Side-chain replacements in a minibinder for a Siphonobacter protein

Our target was a DUF6924 domain-containing protein from an unclassified Siphonobacter.

Target sequence: MATIPETEFPLILRTDFSNNDLVNMLYEEALKGNQEDEYTPYVEVLNDQSFEGFTPQDLLKLIPKDYAHNFMFILDSLTIQHPEHPFICLSLSEFTFGETLRFIPKELYILESNLFTANMLFEEFIDKTDIDGIFRATGWYS

Starting binder: SLLETGVDYLQSKGFSYEEAEDITLKLMGPNPDKQIKIIARRFKISYEEAEEEFHAMTMRQVIYVAKNR

Predicted starting complex, target first:
Amino acid sequence: MATIPETEFPLILRTDFSNNDLVNMLYEEALKGNQEDEYTPYVEVLNDQSFEGFTPQDLLKLIPKDYAHNFMFILDSLTIQHPEHPFICLSLSEFTFGETLRFIPKELYILESNLFTANMLFEEFIDKTDIDGIFRATGWYS
Amino acid sequence: SLLETGVDYLQSKGFSYEEAEDITLKLMGPNPDKQIKIIARRFKISYEEAEEEFHAMTMRQVIYVAKNR
Repeated sequence: MATIPETEFPLILRTDFSNNDLVNMLYEEALKGNQEDEYTPYVEVLNDQSFEGFTPQDLLKLIPKDYAHNFMFILDSLTIQHPEHPFICLSLSEFTFGETLRFIPKELYILESNLFTANMLFEEFIDKTDIDGIFRATGWYS
Repeated sequence: SLLETGVDYLQSKGFSYEEAEDITLKLMGPNPDKQIKIIARRFKISYEEAEEEFHAMTMRQVIYVAKNR
């Protein structure tokens, strides 16, 4: 029976186990962080096949009571299939519980650092996604 | 307390007491002590310093809700 573990850091939870080489490459890209600021995101990877094919809605039913994190990242089938490999950020915060957005792997550190500190809220990231629904940090460096 | 601070702020922005309390409690979450301990471990600071950070983090959310409601 699938259970979501209590972890020190937020999860990247994998739900598609069809392409290990690509997934490992995507983890490496997502975990690079920002080299200039010497920031590495604080996340833990969960590669448990019991989550094969789970949707964000399925995962919400499994969140433990008093879960420590207000968000989770998901690598799913679309992450593998889409040319930009967008992960999901799933909100576990009270006002946005169950809402999702997509983001490209290299921007994971922006989501992790700002959501953890509440420097930005989940709904602020929604407002900053591109018109196709994918957060790319467009305009953040200009 | 953080609850009183959040409620006072939201009431100053036109929320009723009941609305302000509900919003602040939801933003504080079900287990503030657990969150404070996580902050303390991550930044390698005392529980008291982490509590101050937790309060600041929560109040940023309170202020955002007031601005966007």

Every structure and binding outcome here came from computed predictions, not measurements.

We began with K34E, whose predicted binding was weaker than that of the parent sequence, meaning the best design so far. In the binder's third helix, Lys34 had formed a salt bridge with the target's Glu6, hydrogen-bonded to its Asp66 backbone and rested against Ala68. Glutamate could not be modelled reliably, but was probably repelled by these acidic neighbours.

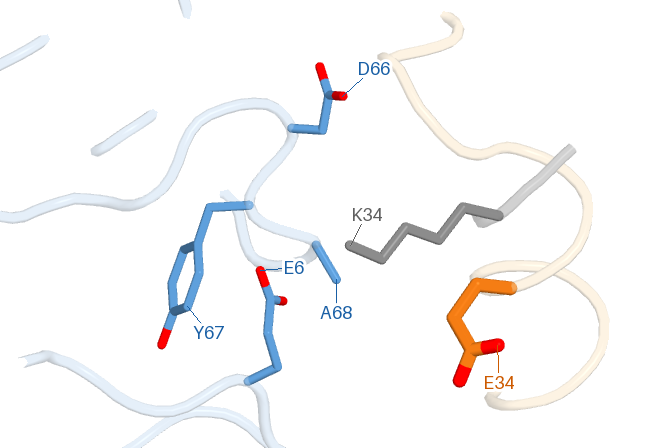
K34E near the target's Glu6, Asp66 and Ala68, with the old side chain gray, the new one orange and target residues blue. Only one of the repeated predictions is pictured each time, with dashes for its possible hydrogen bonds; the text counts only contacts that most of the models share.

What happened to predicted binding with F43K was that it fell sharply. Phe43, on the same helix, had lain against the target's Phe116. No trustworthy arrangement emerged for the variant; presumably a charged lysine was a poor partner for that nonpolar ring.

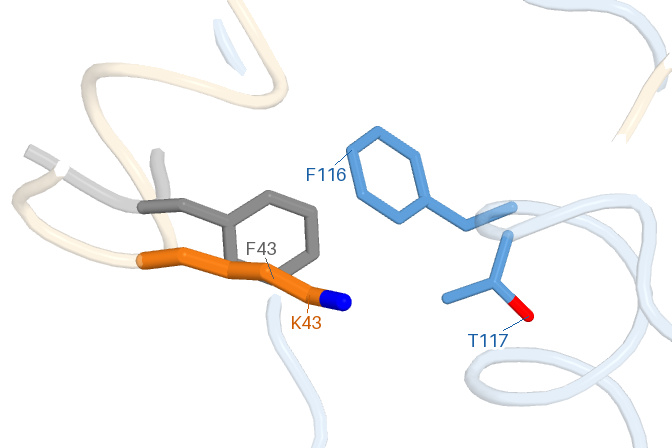
F43K beside the target's Phe116 and Thr117.

Predicted affinity after I23L/K34Y was greatly reduced. The binder's Ile23, in helix two, had touched the target's Phe95, while tyrosine at 34 removed the charge that paired with Glu6. That loss was a plausible cause, but with a joint change and an uncertain structure, we could not assign blame.

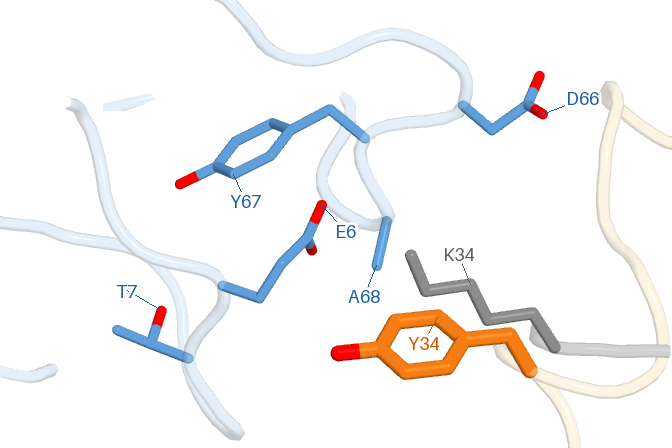
K34Y with the target's Glu6, Asp66 and Ala68.

In round four, I39F seemed to hurt modelled binding. Ile39, in helix three, had only grazed the target's Phe116. The larger ring may have crowded this spot, although the variant's position was too uncertain to tell.

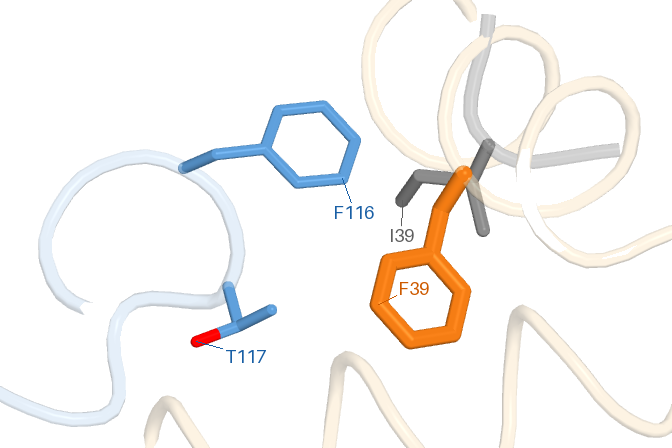
I39F next to the target's Phe116 and Thr117.

Following K26R, the binder was expected to hold the target more tightly. Lys26, in helix two, had leaned on the target's Glu94 and Phe95. Arginine kept those contacts and added a salt bridge to Glu94, probably helped by its longer reach and broad charged tip. This became the parent sequence.

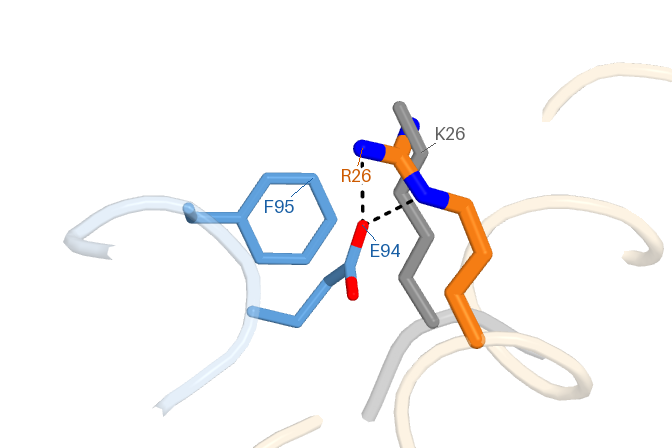
K26R alongside the target's Glu94 and Phe95.

Next we came to R42N, and its computed binding was far weaker than the parent's. From helix three, Arg42 had lain against the target's Phe9, Tyr42 and Phe116 and made a salt bridge with Glu112. The variant gave no dependable structure, but short, neutral asparagine seemed ill equipped for either job.

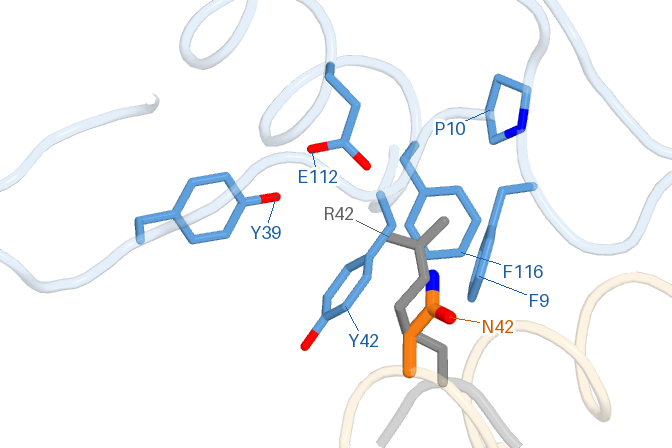
R42N among the target's Phe9, Tyr42, Glu112 and Phe116.

With I23W/M57T, predicted binding dropped steeply. The binder's Ile23 had been just brushing the target's Phe95, and Met57, in helix four, had sat against its Thr117. Tryptophan added bulk and threonine shortened the reach. Either might have mattered, and the complex could not be modelled well enough to say.

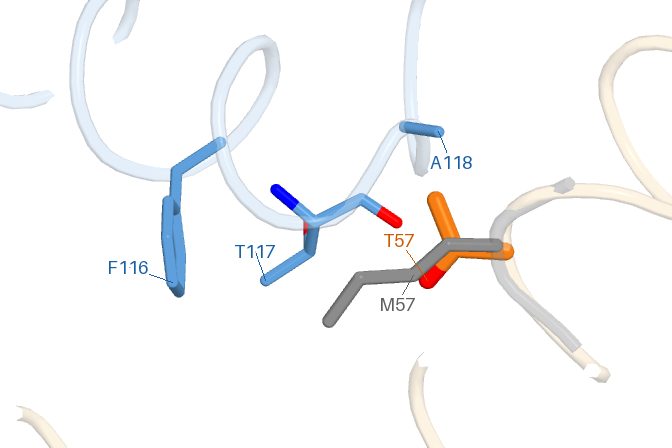
M57T, laid onto the earlier design's pose, near the target's Phe116, Thr117 and Ala118.

Expected affinity after R26W/V65F was much lower. Tryptophan could not supply the salt bridge from Arg26 to the target's Glu94, and phenylalanine enlarged the binder's Val65, which had met Phe95 from helix four. Lost charge and crowding were both possible explanations, with no reliable structure to separate them.

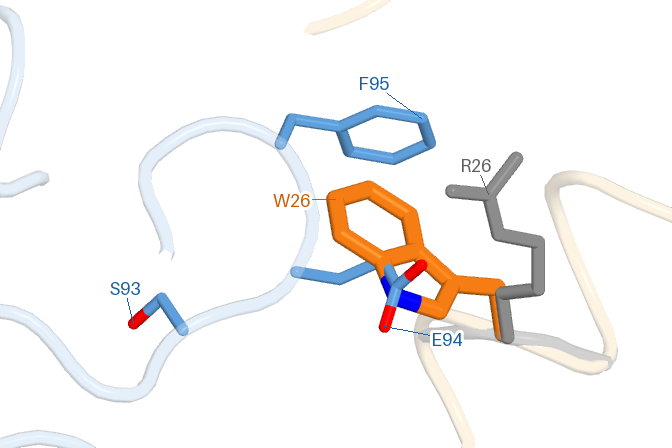
R26W, laid onto the earlier design's pose, by the target's Ser93, Glu94 and Phe95.

Round nine brought Q35M/V65I, which appeared to help predicted binding. In helix three, Gln35 had hydrogen-bonded to the backbone of the target's Ala68; methionine instead reached Phe116. Ile65 stayed against Phe95, as valine had. Meanwhile, the binder's Ile38 shifted from Ala68 to Phe116, and Lys34 gained a salt bridge to Asp66. Better nonpolar coverage may have contributed, though neither replacement was tested alone. Both were carried forward.

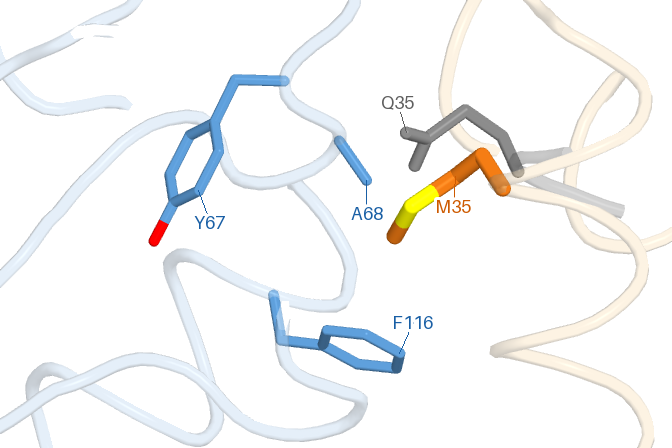
Q35M with the target's Tyr67, Ala68 and Phe116.

Following R60K, the binder was predicted to bind far less tightly. From helix four, Arg60 had donated hydrogen bonds to the backbone of the target's Thr117 and Ala118. Lysine only skimmed those residues and Asn119. Since the charge was unchanged, the result suggested that arginine's length and hydrogen-bonding geometry were what counted.

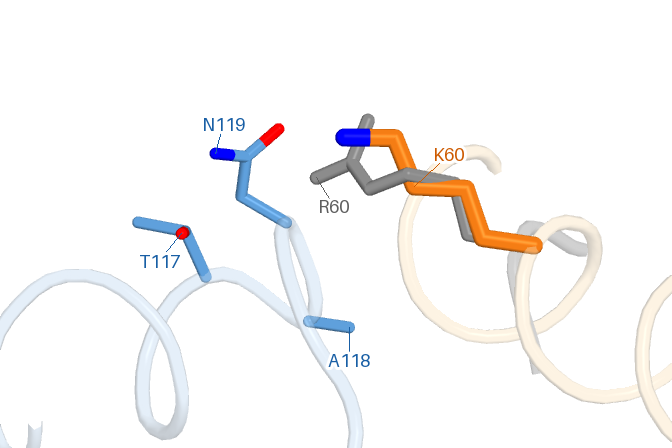
R60K beside the target's Thr117, Ala118 and Asn119.

We then looked at R42Y, whose modelled binding fell well below the parent's. A ring might seem a natural match for the target's Tyr42 and Phe116, but it could not replace the salt bridge to Glu112. It may also have fitted badly; the prediction left its placement unresolved.

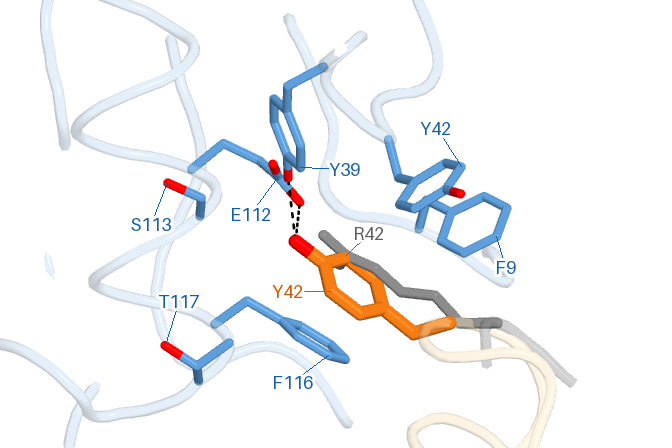
R42Y amid the target's Phe9, Tyr42, Glu112 and Phe116.

What K34R did to predicted binding was lower it. Arginine retained the salt bridge to the target's Glu6 and the contact with Ala68, but lost lysine's salt bridge and backbone hydrogen bond to Asp66. Lysine's compact tip apparently suited this site better.

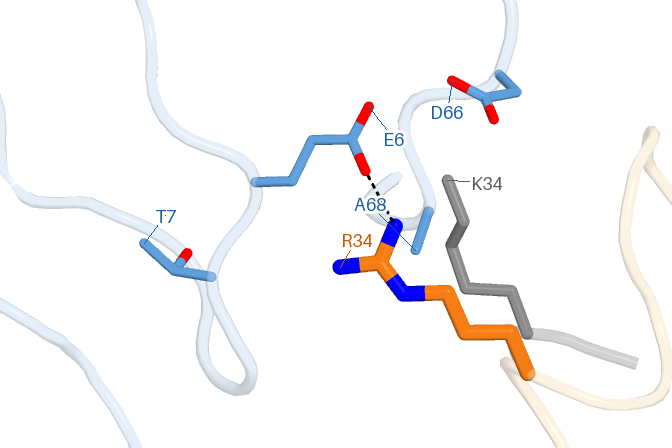
K34R near the target's Glu6, Asp66 and Ala68.

Computed affinity after P30K was improved. Pro30, in the loop between the binder's second and third helices, had rested on the target's Asp66, whereas lysine made only glancing contact with Lys65 and Asp66. The contacts did not explain the gain, though a more flexible loop or added positive charge might have. Lys30 joined the parent sequence.

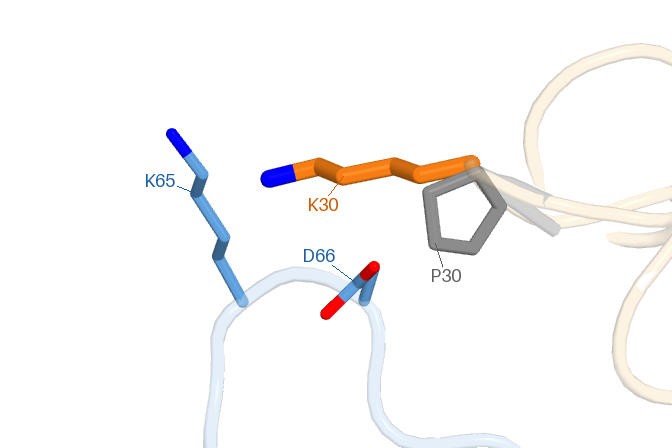
P30K next to the target's Lys65 and Asp66.

Round fourteen applied K34E to this newer parent, and it seemed to hurt predicted binding badly. Glutamate still touched the target's Ala68, but the salt bridges to Glu6 and Asp66 were gone, along with the backbone hydrogen bond. This supported the earlier inference that an acid was unwelcome among acids.

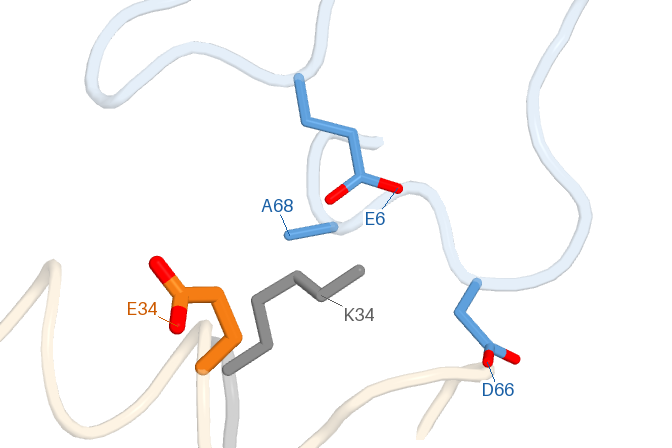
K34E with the target's Glu6, Asp66 and Ala68.

Following M35F/R60M, the binder was expected to bind much more weakly. Phenylalanine at 35 touched the target's Ala68 and Phe116, as methionine had. Met60 lay against Ala118, now also contacted by the binder's Met57, but could not make arginine's backbone hydrogen bonds. Given R60K, that loss was the likelier cause, although Phe35 could not be cleared.

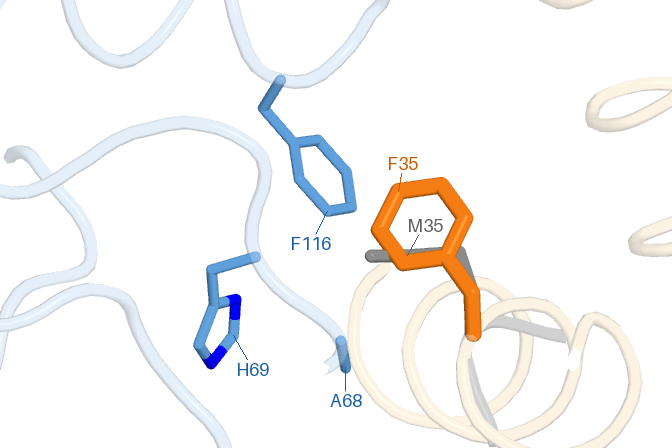
M35F beside the target's Ala68, His69 and Phe116.

For Y64H, predicted binding was on par with the parent's. Tyr64, in helix four, had covered the target's Leu121, Glu123 and Glu124. Histidine did the same and added a hydrogen bond to Glu123, perhaps offset by its smaller surface or the cost of displacing water. The parent kept its tyrosine.

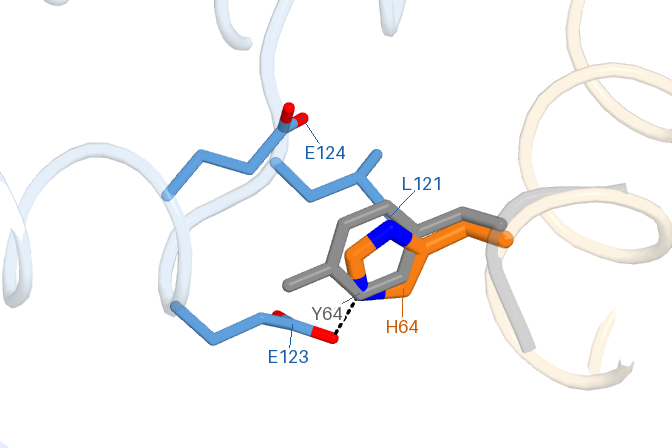
Y64H against the target's Leu121, Glu123 and Glu124.

With L27A/I39V, modelled binding went up. Both side chains shrank, yet Ala27, in helix two, still touched the target's Phe95, and Val39 still touched Phe116. The binder's Arg26 gained a hydrogen bond to the Glu94 backbone, Lys30 reached Glu94, and Asn31 bonded to the Asp66 backbone. In exchange, Lys34 let go of Asp66 and Gln61 left Ala118. Less bulk perhaps let the binder settle differently, but neither replacement could be credited alone. Both entered the parent sequence.

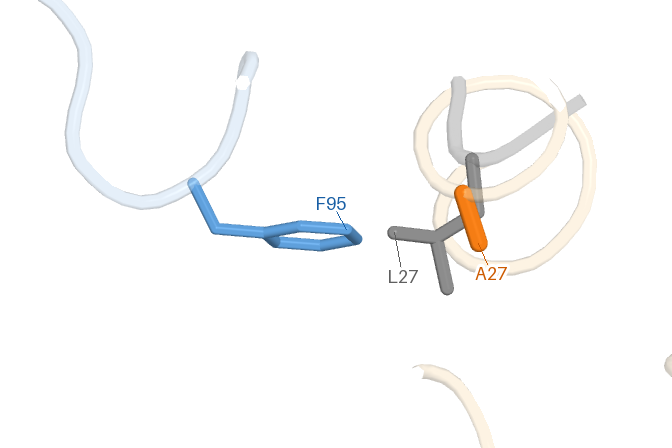
L27A next to the target's Phe95.

Predicted affinity after R26Q/R60I was sharply reduced. Gln26 remained against the target's Glu94 and Phe95 but lost the backbone hydrogen bond. Ile60 touched Ala118 without bonding to its backbone or that of Thr117. The change at 60 could have been enough, judging from R60K, so glutamine's share remained unknown.

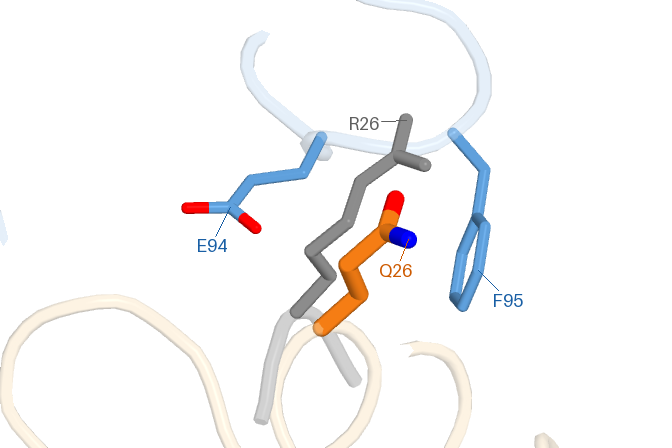
R26Q alongside the target's Glu94 and Phe95.

In round nineteen, R42V appeared to weaken computed binding. Valine kept contact with the target's Tyr42 and Phe116 and picked up Phe9, while the binder's Arg60 settled against Ala118. The salt bridge to Glu112, however, disappeared. Valine cost less than asparagine or tyrosine had in earlier parents, possibly because it preserved nonpolar packing, but all three lacked arginine's charge.

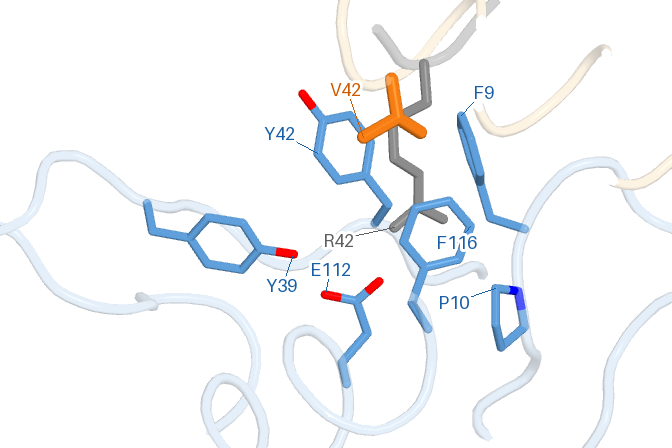
R42V among the target's Phe9, Tyr42, Glu112 and Phe116.

The best design overall was therefore the one from round seventeen, carrying K26R/L27A/P30K/Q35M/I39V/V65I. Its interface was modelled with confidence, and its predicted binding was far stronger than the starting binder's.

Final binder: SLLETGVDYLQSKGFSYEEAEDITLRAMGKNPDKMIKIVARRFKISYEEAEEEFHAMTMRQVIYIAKNR

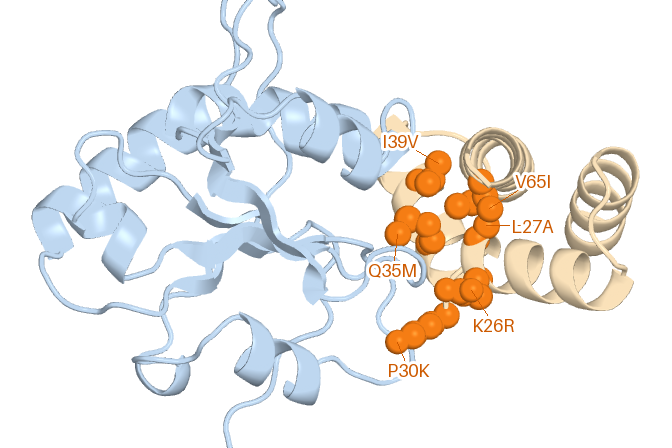
The whole final complex, with the target pale blue, the binder pale orange and side chains that differ from the start as orange spheres.

So what did this target want? The predictions favored nonpolar side chains around its exposed phenylalanines: the binder's Ile23, Ala27 and Ile65 at Phe95, and Met35, Ile38, Val39 and Phe43 at Phe116. Around these they favored particular basic residues: Arg26 by the target's Glu94, Lys34 by Glu6, Arg42 by Glu112, and Arg60 at the Thr117 and Ala118 backbone. Lysine was also preferred to proline at loop position 30, while position 64 accepted tyrosine or histidine. The binder's Arg41, paired with the target's Glu8, was never varied.

The predictions argued against an acid at 34, lysine at 43, a bulky ring at 39, and giving up arginine at 42 or 60. They also warned against treating lysine and arginine as interchangeable, since the favored one depended on the position.